The target is the bacillithiol system redox-active protein YtxJ from a Planctomycetota bacterium: MPRSRAAAKLRGMTTRRITTKHEYEASFQAPLFLLFKHSPTCPISARAFREYEIFAAAHADVPTAWVHVIDERPLARDASARTGVEHQSPQALLLAHGKAVWNASHDAISRTSLAAACGAQRS

The starting binder is a nanobody (VHH): DVQLVESGGGLVQPGGSLRLSCAASGDSISGYFLGWYRQAPGKQRELVATINSKRITYYADSVKGRFTISRDNAKNTVYLQMNSLRPEDTAVYYCNARLPREGRPALDYWGQGTLVTVSS

The predicted pose of the binder on its target:
């Protein structure tokens, strides 16, 4: 079924890249935030990122953004130090009040696993 | 399971020092991500400091240079040395042990807290 141009446009614009420390710090202050670590030139990261984009489009109520693991390396590494989750790329961190309550990397990242993790935090 | 018991809280004047201890039992802390959090009346619990299994540390900006977290895996204990204390450091301080698990909720253990009051 073809989608409306408006719906397709909104979905294509739902994920935001973190490029500043200010944006990054805000993710740790939220009651719930999905932080995604992405390497756009890596095929494994690209596959996981497509799953993340599909999830984000379907769950607009979940605050989320992604960080480039090469271009924003200090932020990506700080997230590991702050949360105790060993750095991986790609990696999803689910933050509740700044604590990583769930994480997944590589093949474990899917629209289904992201939805389940976010749902567990809301129940 | 891990049980955590904090000690070392008390009343101290501004500029003073305290050392908090958190004794763990039930499991070795050697692989755990350890931390101190605090909650002042009417405020949300906030991160103070963390230390991972490789002793890499993180500090909130408000305590950098004044507080030091450390771990003694042989004694199964984590510490928070608090120097140059200020009235705004007044809070209940909680010890936390966390074990991230890929694809599953992190294990998350908390102590009951120890009160630190910084007042003249």
């Amino acid at each position: 079924m073809p989608r409306s141009r408006a719906a397709a446009k909104l979905r294509g614009m739902t994920t935001r890249r973190i490029t500043t420390k200010h944006e990054y710090e805000a993710s740790f202050q939220a009651p719930l935030f999905l932080l995604f670590k992405h390497s756009p030139t890596c095929p494994i990261s690209a596959r996981a990122f497509r799953e993340y984009e599909i999830f984000a489009a379907a769950h607009a109520d979940v605050p989320t953004a992604w960080v480039h693991v090469i271009d924003e390396r200090p932020l990506a590494r700080d997230a590991s130090a702050r949360t105790g989750v060993e750095h991986q790329s790609p990696q999803a961190l689910l933050l509740a009040h700044g604590k990583a309550v769930w994480n997944a990397s590589h093949d474990a990242i899917s629209r289904t696993s992201l939805a389940a993790a976010c749902g567990a935090q809301r129940s | 399971d891990v049980q955590l018991v904090e000690s070392g809280g008390g009343l101290v004047q501004p500029g003073g020092s305290l050392r908090l201890s958190c004794a763990a039992s039930g499991d070795s802390i050697s692989g755990y991500f350890l931390g101190w959090y605090r909650q002042a009346p009417g405020k949300q619990r906030e991160l103070v400091a963390t230390i991972n299994s490789k002793r890499i540390t993180y500090y909130a900006d408000s305590v950098k240079g004044r507080f030091t977290i450390s771990r003694d895996n042989a004694k199964n204990t984590v510490y928070l040395q608090m120097n140059s204390l200020r009235p705004e450091d007044t809070a209940v301080y909680y010890c936390n042990a966390r074990l991230p698990r890929e694809g599953r909720p992190a294990l998350d253990y908390w102590g009951q807290g120890t009160l630190v009051t910084v007042s003249s």

Residues are numbered sequentially along each chain, not by an antibody scheme. The site on the target joins a helix end and its following loop, around Arg82 to Val85, with a strand running from Lys99 to Ser105. The binder's Phe33, Tyr58 and Pro100 cover the helix end and loop. Its CDR3 follows the strand, with Gly103 and Ala106 making backbone hydrogen bonds to target Asn103 and Val101. Binder Tyr37, Arg98 and Trp110 surround target Lys99.

All structures and outcomes here are model predictions, untested by experiment. Each round is compared with the reference, the best design so far.

Round 1 makes the edit P100L in CDR3, and the variant scores above the starting design. Proline rests on target Val85, whereas leucine lies against Gly84. Glycine leaves its backbone exposed, and a longer side chain may cover that surface better. Although binder Tyr58 loses its hydrogen bond to target Arg82, this design becomes the reference.

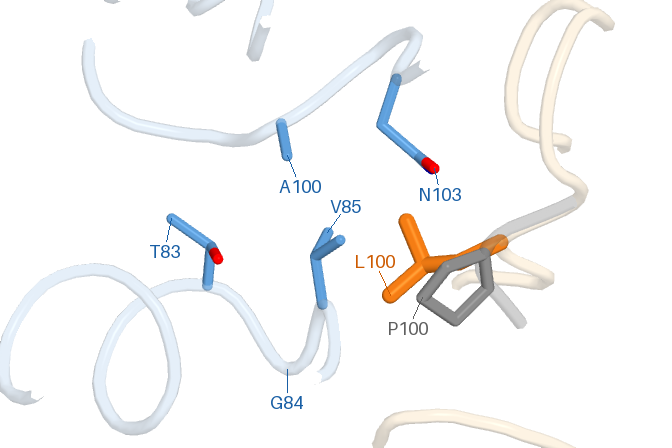
P100L is shown near target Gly84 and Val85, with the old side chain gray, the new one orange and target residues blue. Throughout, dashed lines are the polar contacts of just the one model drawn; the text goes by what most predictions agree on, which may be fewer bonds.

Round 2 combines G31N in CDR1 with L100H, and the calculation favors the pair. Histidine keeps the contact with target Gly84, adds Val85 and Ala100, and hydrogen-bonds to the Thr83 backbone, while binder Arg98 loses a hydrogen bond to the target's Ala100 backbone. Position 31 makes no lasting contact before or after. Histidine is thus the likelier contributor, but the edits are not separated, and both are carried forward.

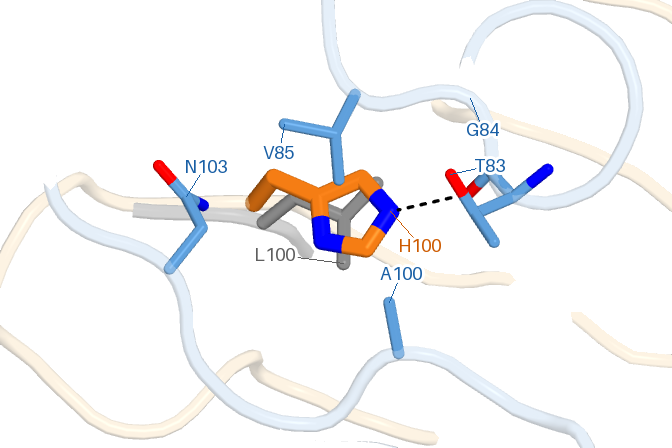
L100H is shown with target Thr83, Gly84, Val85 and Ala100.

In round 3, Y58V in CDR2 scores about level with the reference. The reference's tyrosine lies against target Ala81 and Arg82 and again hydrogen-bonds to the latter; valine reaches only Ala81. Elsewhere, CDR3 gains contacts with the strand as binder Tyr37 and Trp110 leave target Lys99. These shifts may offset one another, and Tyr58 stays.

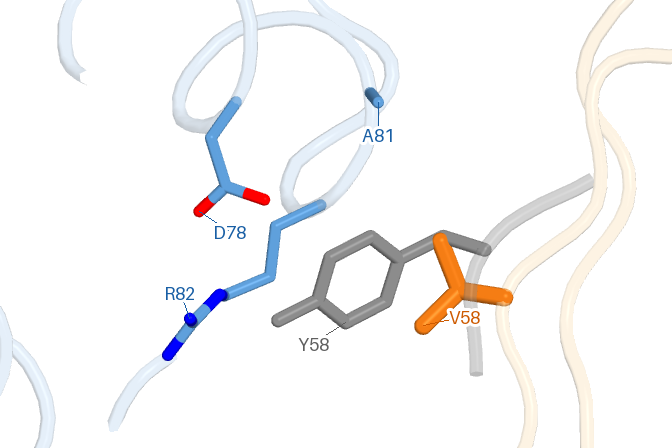
Y58V is shown with target Asp78, Ala81 and Arg82.

Round 4 pairs F33N in CDR1 with Y58D and is strongly disfavored by the calculation. Phenylalanine covers target Thr83 and Gly84, while asparagine meets only Gly84, hydrogen-bonding to its backbone. Aspartate gives up target Arg82 and only grazes Ala81. Binder His100 also slips off target Gly84, and the framework's Tyr37 and Trp110 off Lys99. Exchanging two rings for small polar groups probably removes too much packing, though neither edit can be blamed alone.

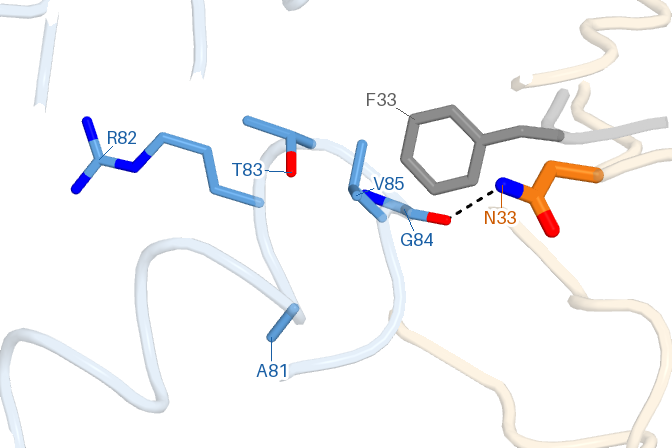
F33N is shown with target Arg82, Thr83 and Gly84.

Round 5 tries R104Y in CDR3, which is neither favored nor disfavored. Arginine and tyrosine both merely brush target Val101 and Trp102, suggesting that this side chain contributes little to the interface. The reference keeps Arg104.

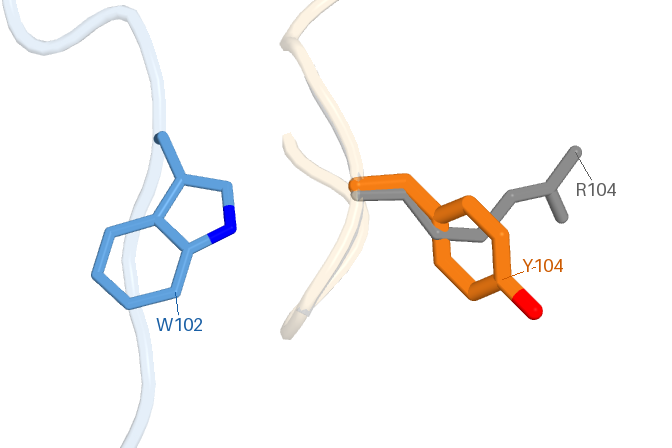
R104Y is shown beside target Trp102.

In round 6, the CDR3 edits R104V and A106I together score far below the reference. The variant cannot be placed reliably on the target, so there are no new contacts to interpret. In the reference, binder Ala106 sits against target Val101 with their backbones hydrogen-bonded. A branched isoleucine may not fit at such close range, although the valine could also contribute.

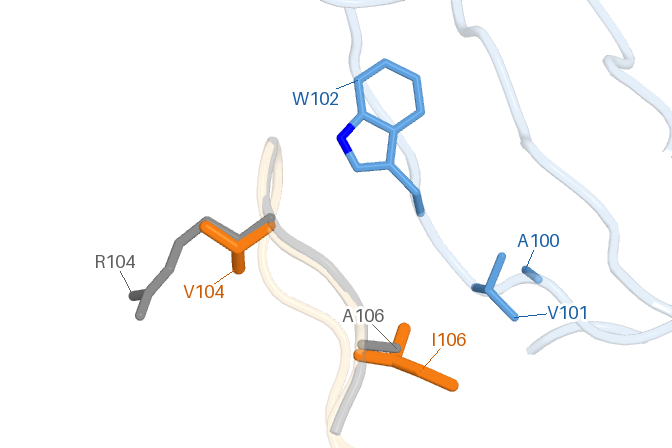
R104V and A106I are shown with target Ala100, Val101 and Trp102.

Round 7 introduces R104G and P105I, and the calculation strongly disfavors them. The original residues only skim target Val101 and Trp102, yet the variant has no dependable modelled position. Contacts do not explain this. One possibility is that adding a flexible glycine while removing a rigid proline loosens the CDR3 shape that meets the strand.

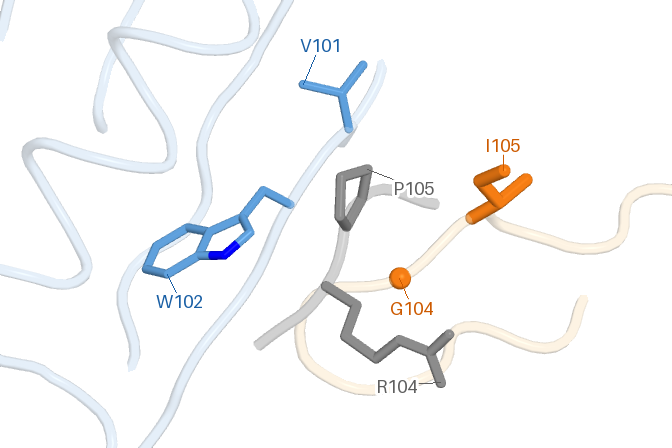
R104G and P105I are shown with target Val101 and Trp102.

Round 8 tests F33R alone, and it scores below the reference. Arginine still lies on target Thr83 and Gly84 and adds a hydrogen bond to the Arg82 backbone. However, binder His100 loses target Gly84, and binder Tyr37 loses target Lys99. The flat phenyl ring seems to support the surrounding packing better, so Phe33 remains.

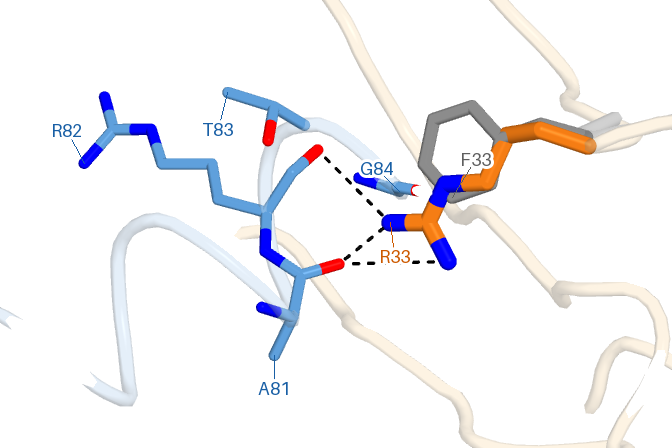
F33R is shown with target Arg82, Thr83 and Gly84.

In round 9, R98M in CDR3 is favored by the calculation. Arginine touches target Lys99, placing two positive charges close together. Methionine keeps the contact without the charge, and the lysine now forms hydrogen bonds with binder Tyr37 and Asn96 and a salt bridge with binder Asp108. Removing the repulsion plausibly lets it settle among partners that were already present. Met98 joins the reference.

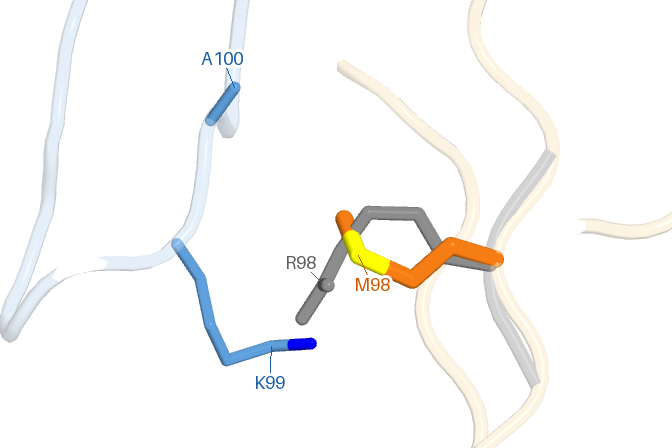
R98M is shown with target Lys99 and Ala100.

Round 10 combines G103W and A106Y, which score far below the reference. Binder Gly103 normally makes backbone hydrogen bonds to target Trp102 and Asn103, and binder Ala106 pairs with target Val101. With both replaced, no reliable arrangement of the complex emerges. Large rings may keep the backbones apart, and glycine may also permit a bend that tryptophan resists.

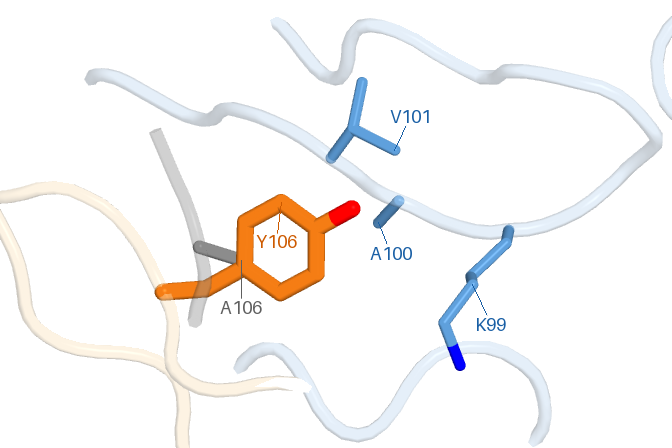
A106Y is shown with target Lys99, Ala100 and Val101.

Round 11 makes the edit H100I and scores on a par with the reference. Isoleucine covers target Gly84 and Val85 but lacks histidine's contact with Ala100 and its hydrogen bond to Thr83. Binder Glu102 meanwhile gains a contact with target Asn103. The hydrogen bond appears dispensable when the loop stays covered, though His100 is retained.

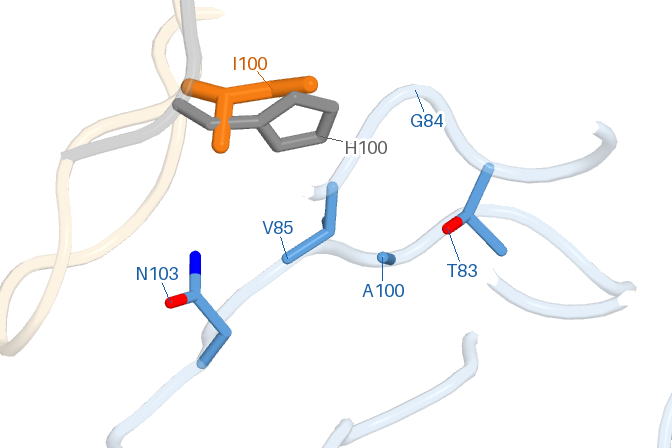
H100I is shown with target Thr83, Gly84, Val85 and Ala100.

In round 12, F33I with Y58K is heavily disfavored. Isoleucine holds target Gly84 but not Thr83, and lysine makes no lasting contact where tyrosine meets Ala81 and Arg82. Target Lys99 also loses its hydrogen bond to binder Tyr37 and its contact with binder Trp110. As in round 4, reduced coverage of the helix end is a likely cause, with each edit's share unknown.

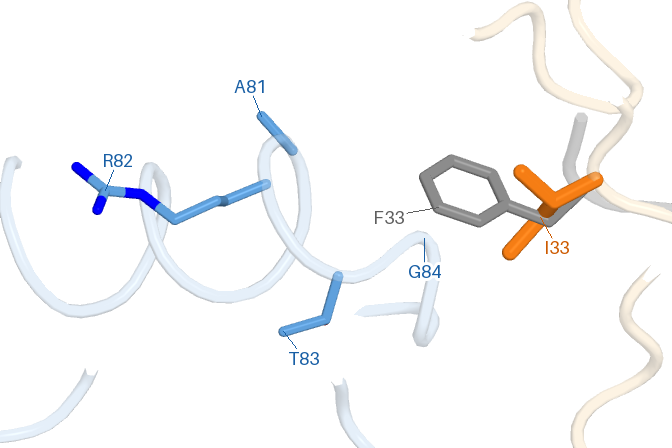
F33I is shown with target Arg82, Thr83 and Gly84.

Round 13 tries R104M, and the calculation shows no clear preference. Methionine, like arginine, scarcely reaches target Val101 and Trp102. Together with round 5, this suggests that the positive charge here is unnecessary, but the reference is unchanged.

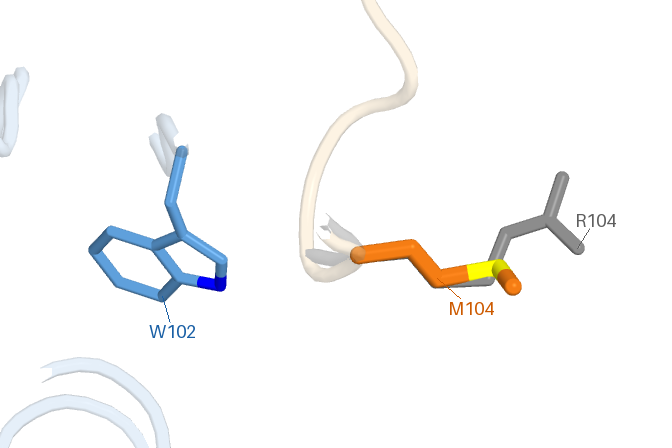
R104M is shown beside target Trp102.

In round 14, Y58F scores about the same as the reference. In this background, tyrosine touches target Ala81 and Arg82 without a hydrogen bond, and phenylalanine keeps the Arg82 contact. The hydroxyl evidently adds little, and the edit is not adopted.

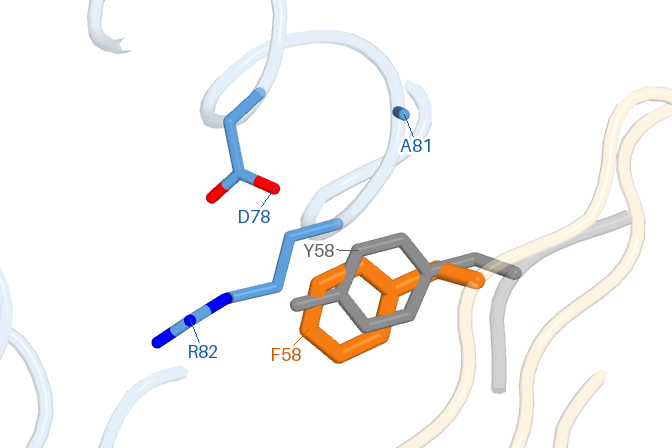
Y58F is shown with target Asp78, Ala81 and Arg82.

Round 15 pairs Y58W with R101F in CDR3, and the variant scores above the reference. Tryptophan preserves the packing against target Ala81 and Arg82 and adds a hydrogen bond to Asp78, a natural partner for its ring NH. Binder Thr50 gains a hydrogen bond to the target's Ala81 backbone, and binder Asp61 a salt bridge with target Lys21. Position 101 hardly meets target Asn103 before or after. The contacts point toward tryptophan without isolating its effect, and both edits enter the reference.

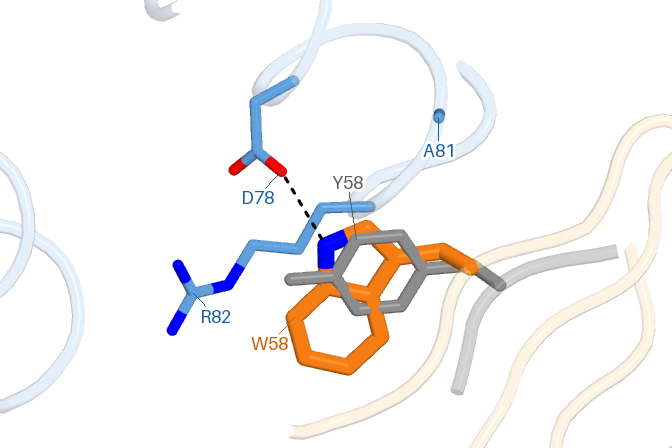
Y58W is shown with target Asp78, Ala81 and Arg82.

Round 16 introduces P105W and A106M, a pair strongly disfavored by the calculation. The proline only brushes the target strand, while the alanine bonds to its Val101; the variant's placement is too uncertain to assign contacts. Every enlargement of binder Ala106 has ended this way, which suggests tight space, although each came with a second edit.

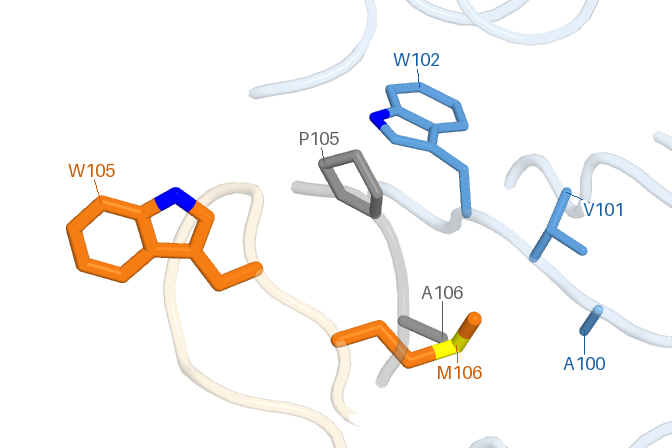
P105W and A106M are shown with target Ala100, Val101 and Trp102.

In round 17, T50I in CDR2 scores far below the reference. Threonine hydrogen-bonds to the backbone of target Ala81, whereas isoleucine has no hydroxyl and makes only glancing contact with Ala81 and Arg82. This single edit suggests that a small polar group suits the helix end better than added hydrophobic bulk. Thr50 stays.

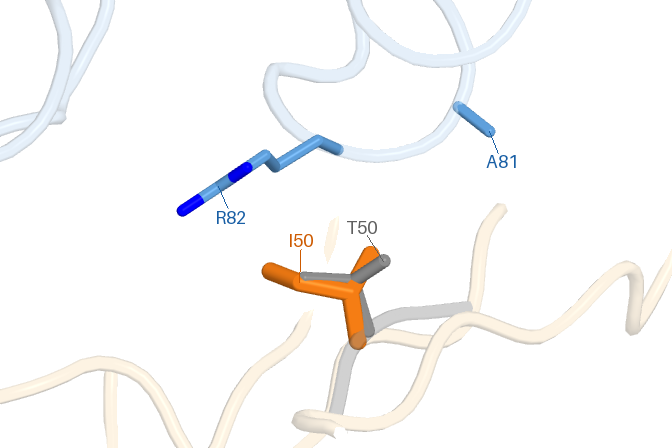
T50I is shown with target Ala81 and Arg82.

The best design overall is the reference from round 15, which carries G31N, Y58W, R98M, P100H and R101F. It scores far above the start, and its interface is predicted with confidence.

Its sequence is: DVQLVESGGGLVQPGGSLRLSCAASGDSISNYFLGWYRQAPGKQRELVATINSKRITWYADSVKGRFTISRDNAKNTVYLQMNSLRPEDTAVYYCNAMLHFEGRPALDYWGQGTLVTVSS

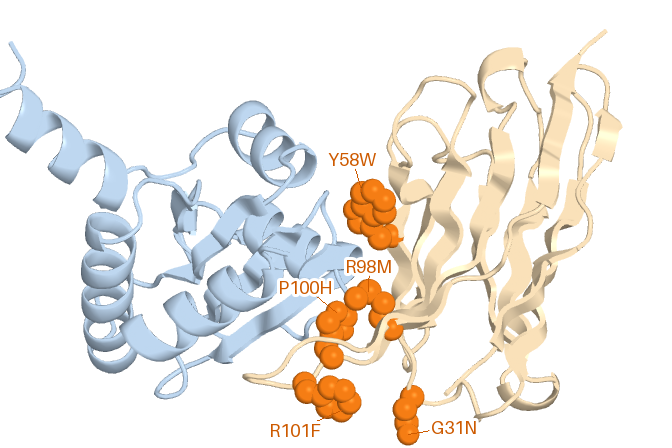
The final complex is shown with the target pale blue, the binder pale orange and the side chains that differ from the start as orange spheres.

Against this target, the predictions favor broad coverage of the helix end and loop. On the binder, that means a phenyl ring at 33, a small hydrogen-bonding threonine at 50, and histidine or isoleucine at 100 to span target Gly84 and Val85. Position 58 tolerates several uncharged side chains, with tryptophan reaching target Asp78 in the best design. Around target Lys99, they favor a neutral methionine at 98, with binder Tyr37, Asn96 and Asp108 supplying polar partners and Trp110 adding packing.

Along the target strand, the favored designs keep binder Glu102 bonded to target Ser105 and preserve binder Gly103, Pro105 and Ala106 around the paired backbones, while position 104 accepts arginine, tyrosine or methionine. The predictions argue against a positive charge beside target Lys99, against replacing the rings at 33 and 58 together, and against hydrophobic bulk at 50. On the evidence of paired edits, they also disfavor crowding or loosening the stretch of CDR3 that lies along the strand.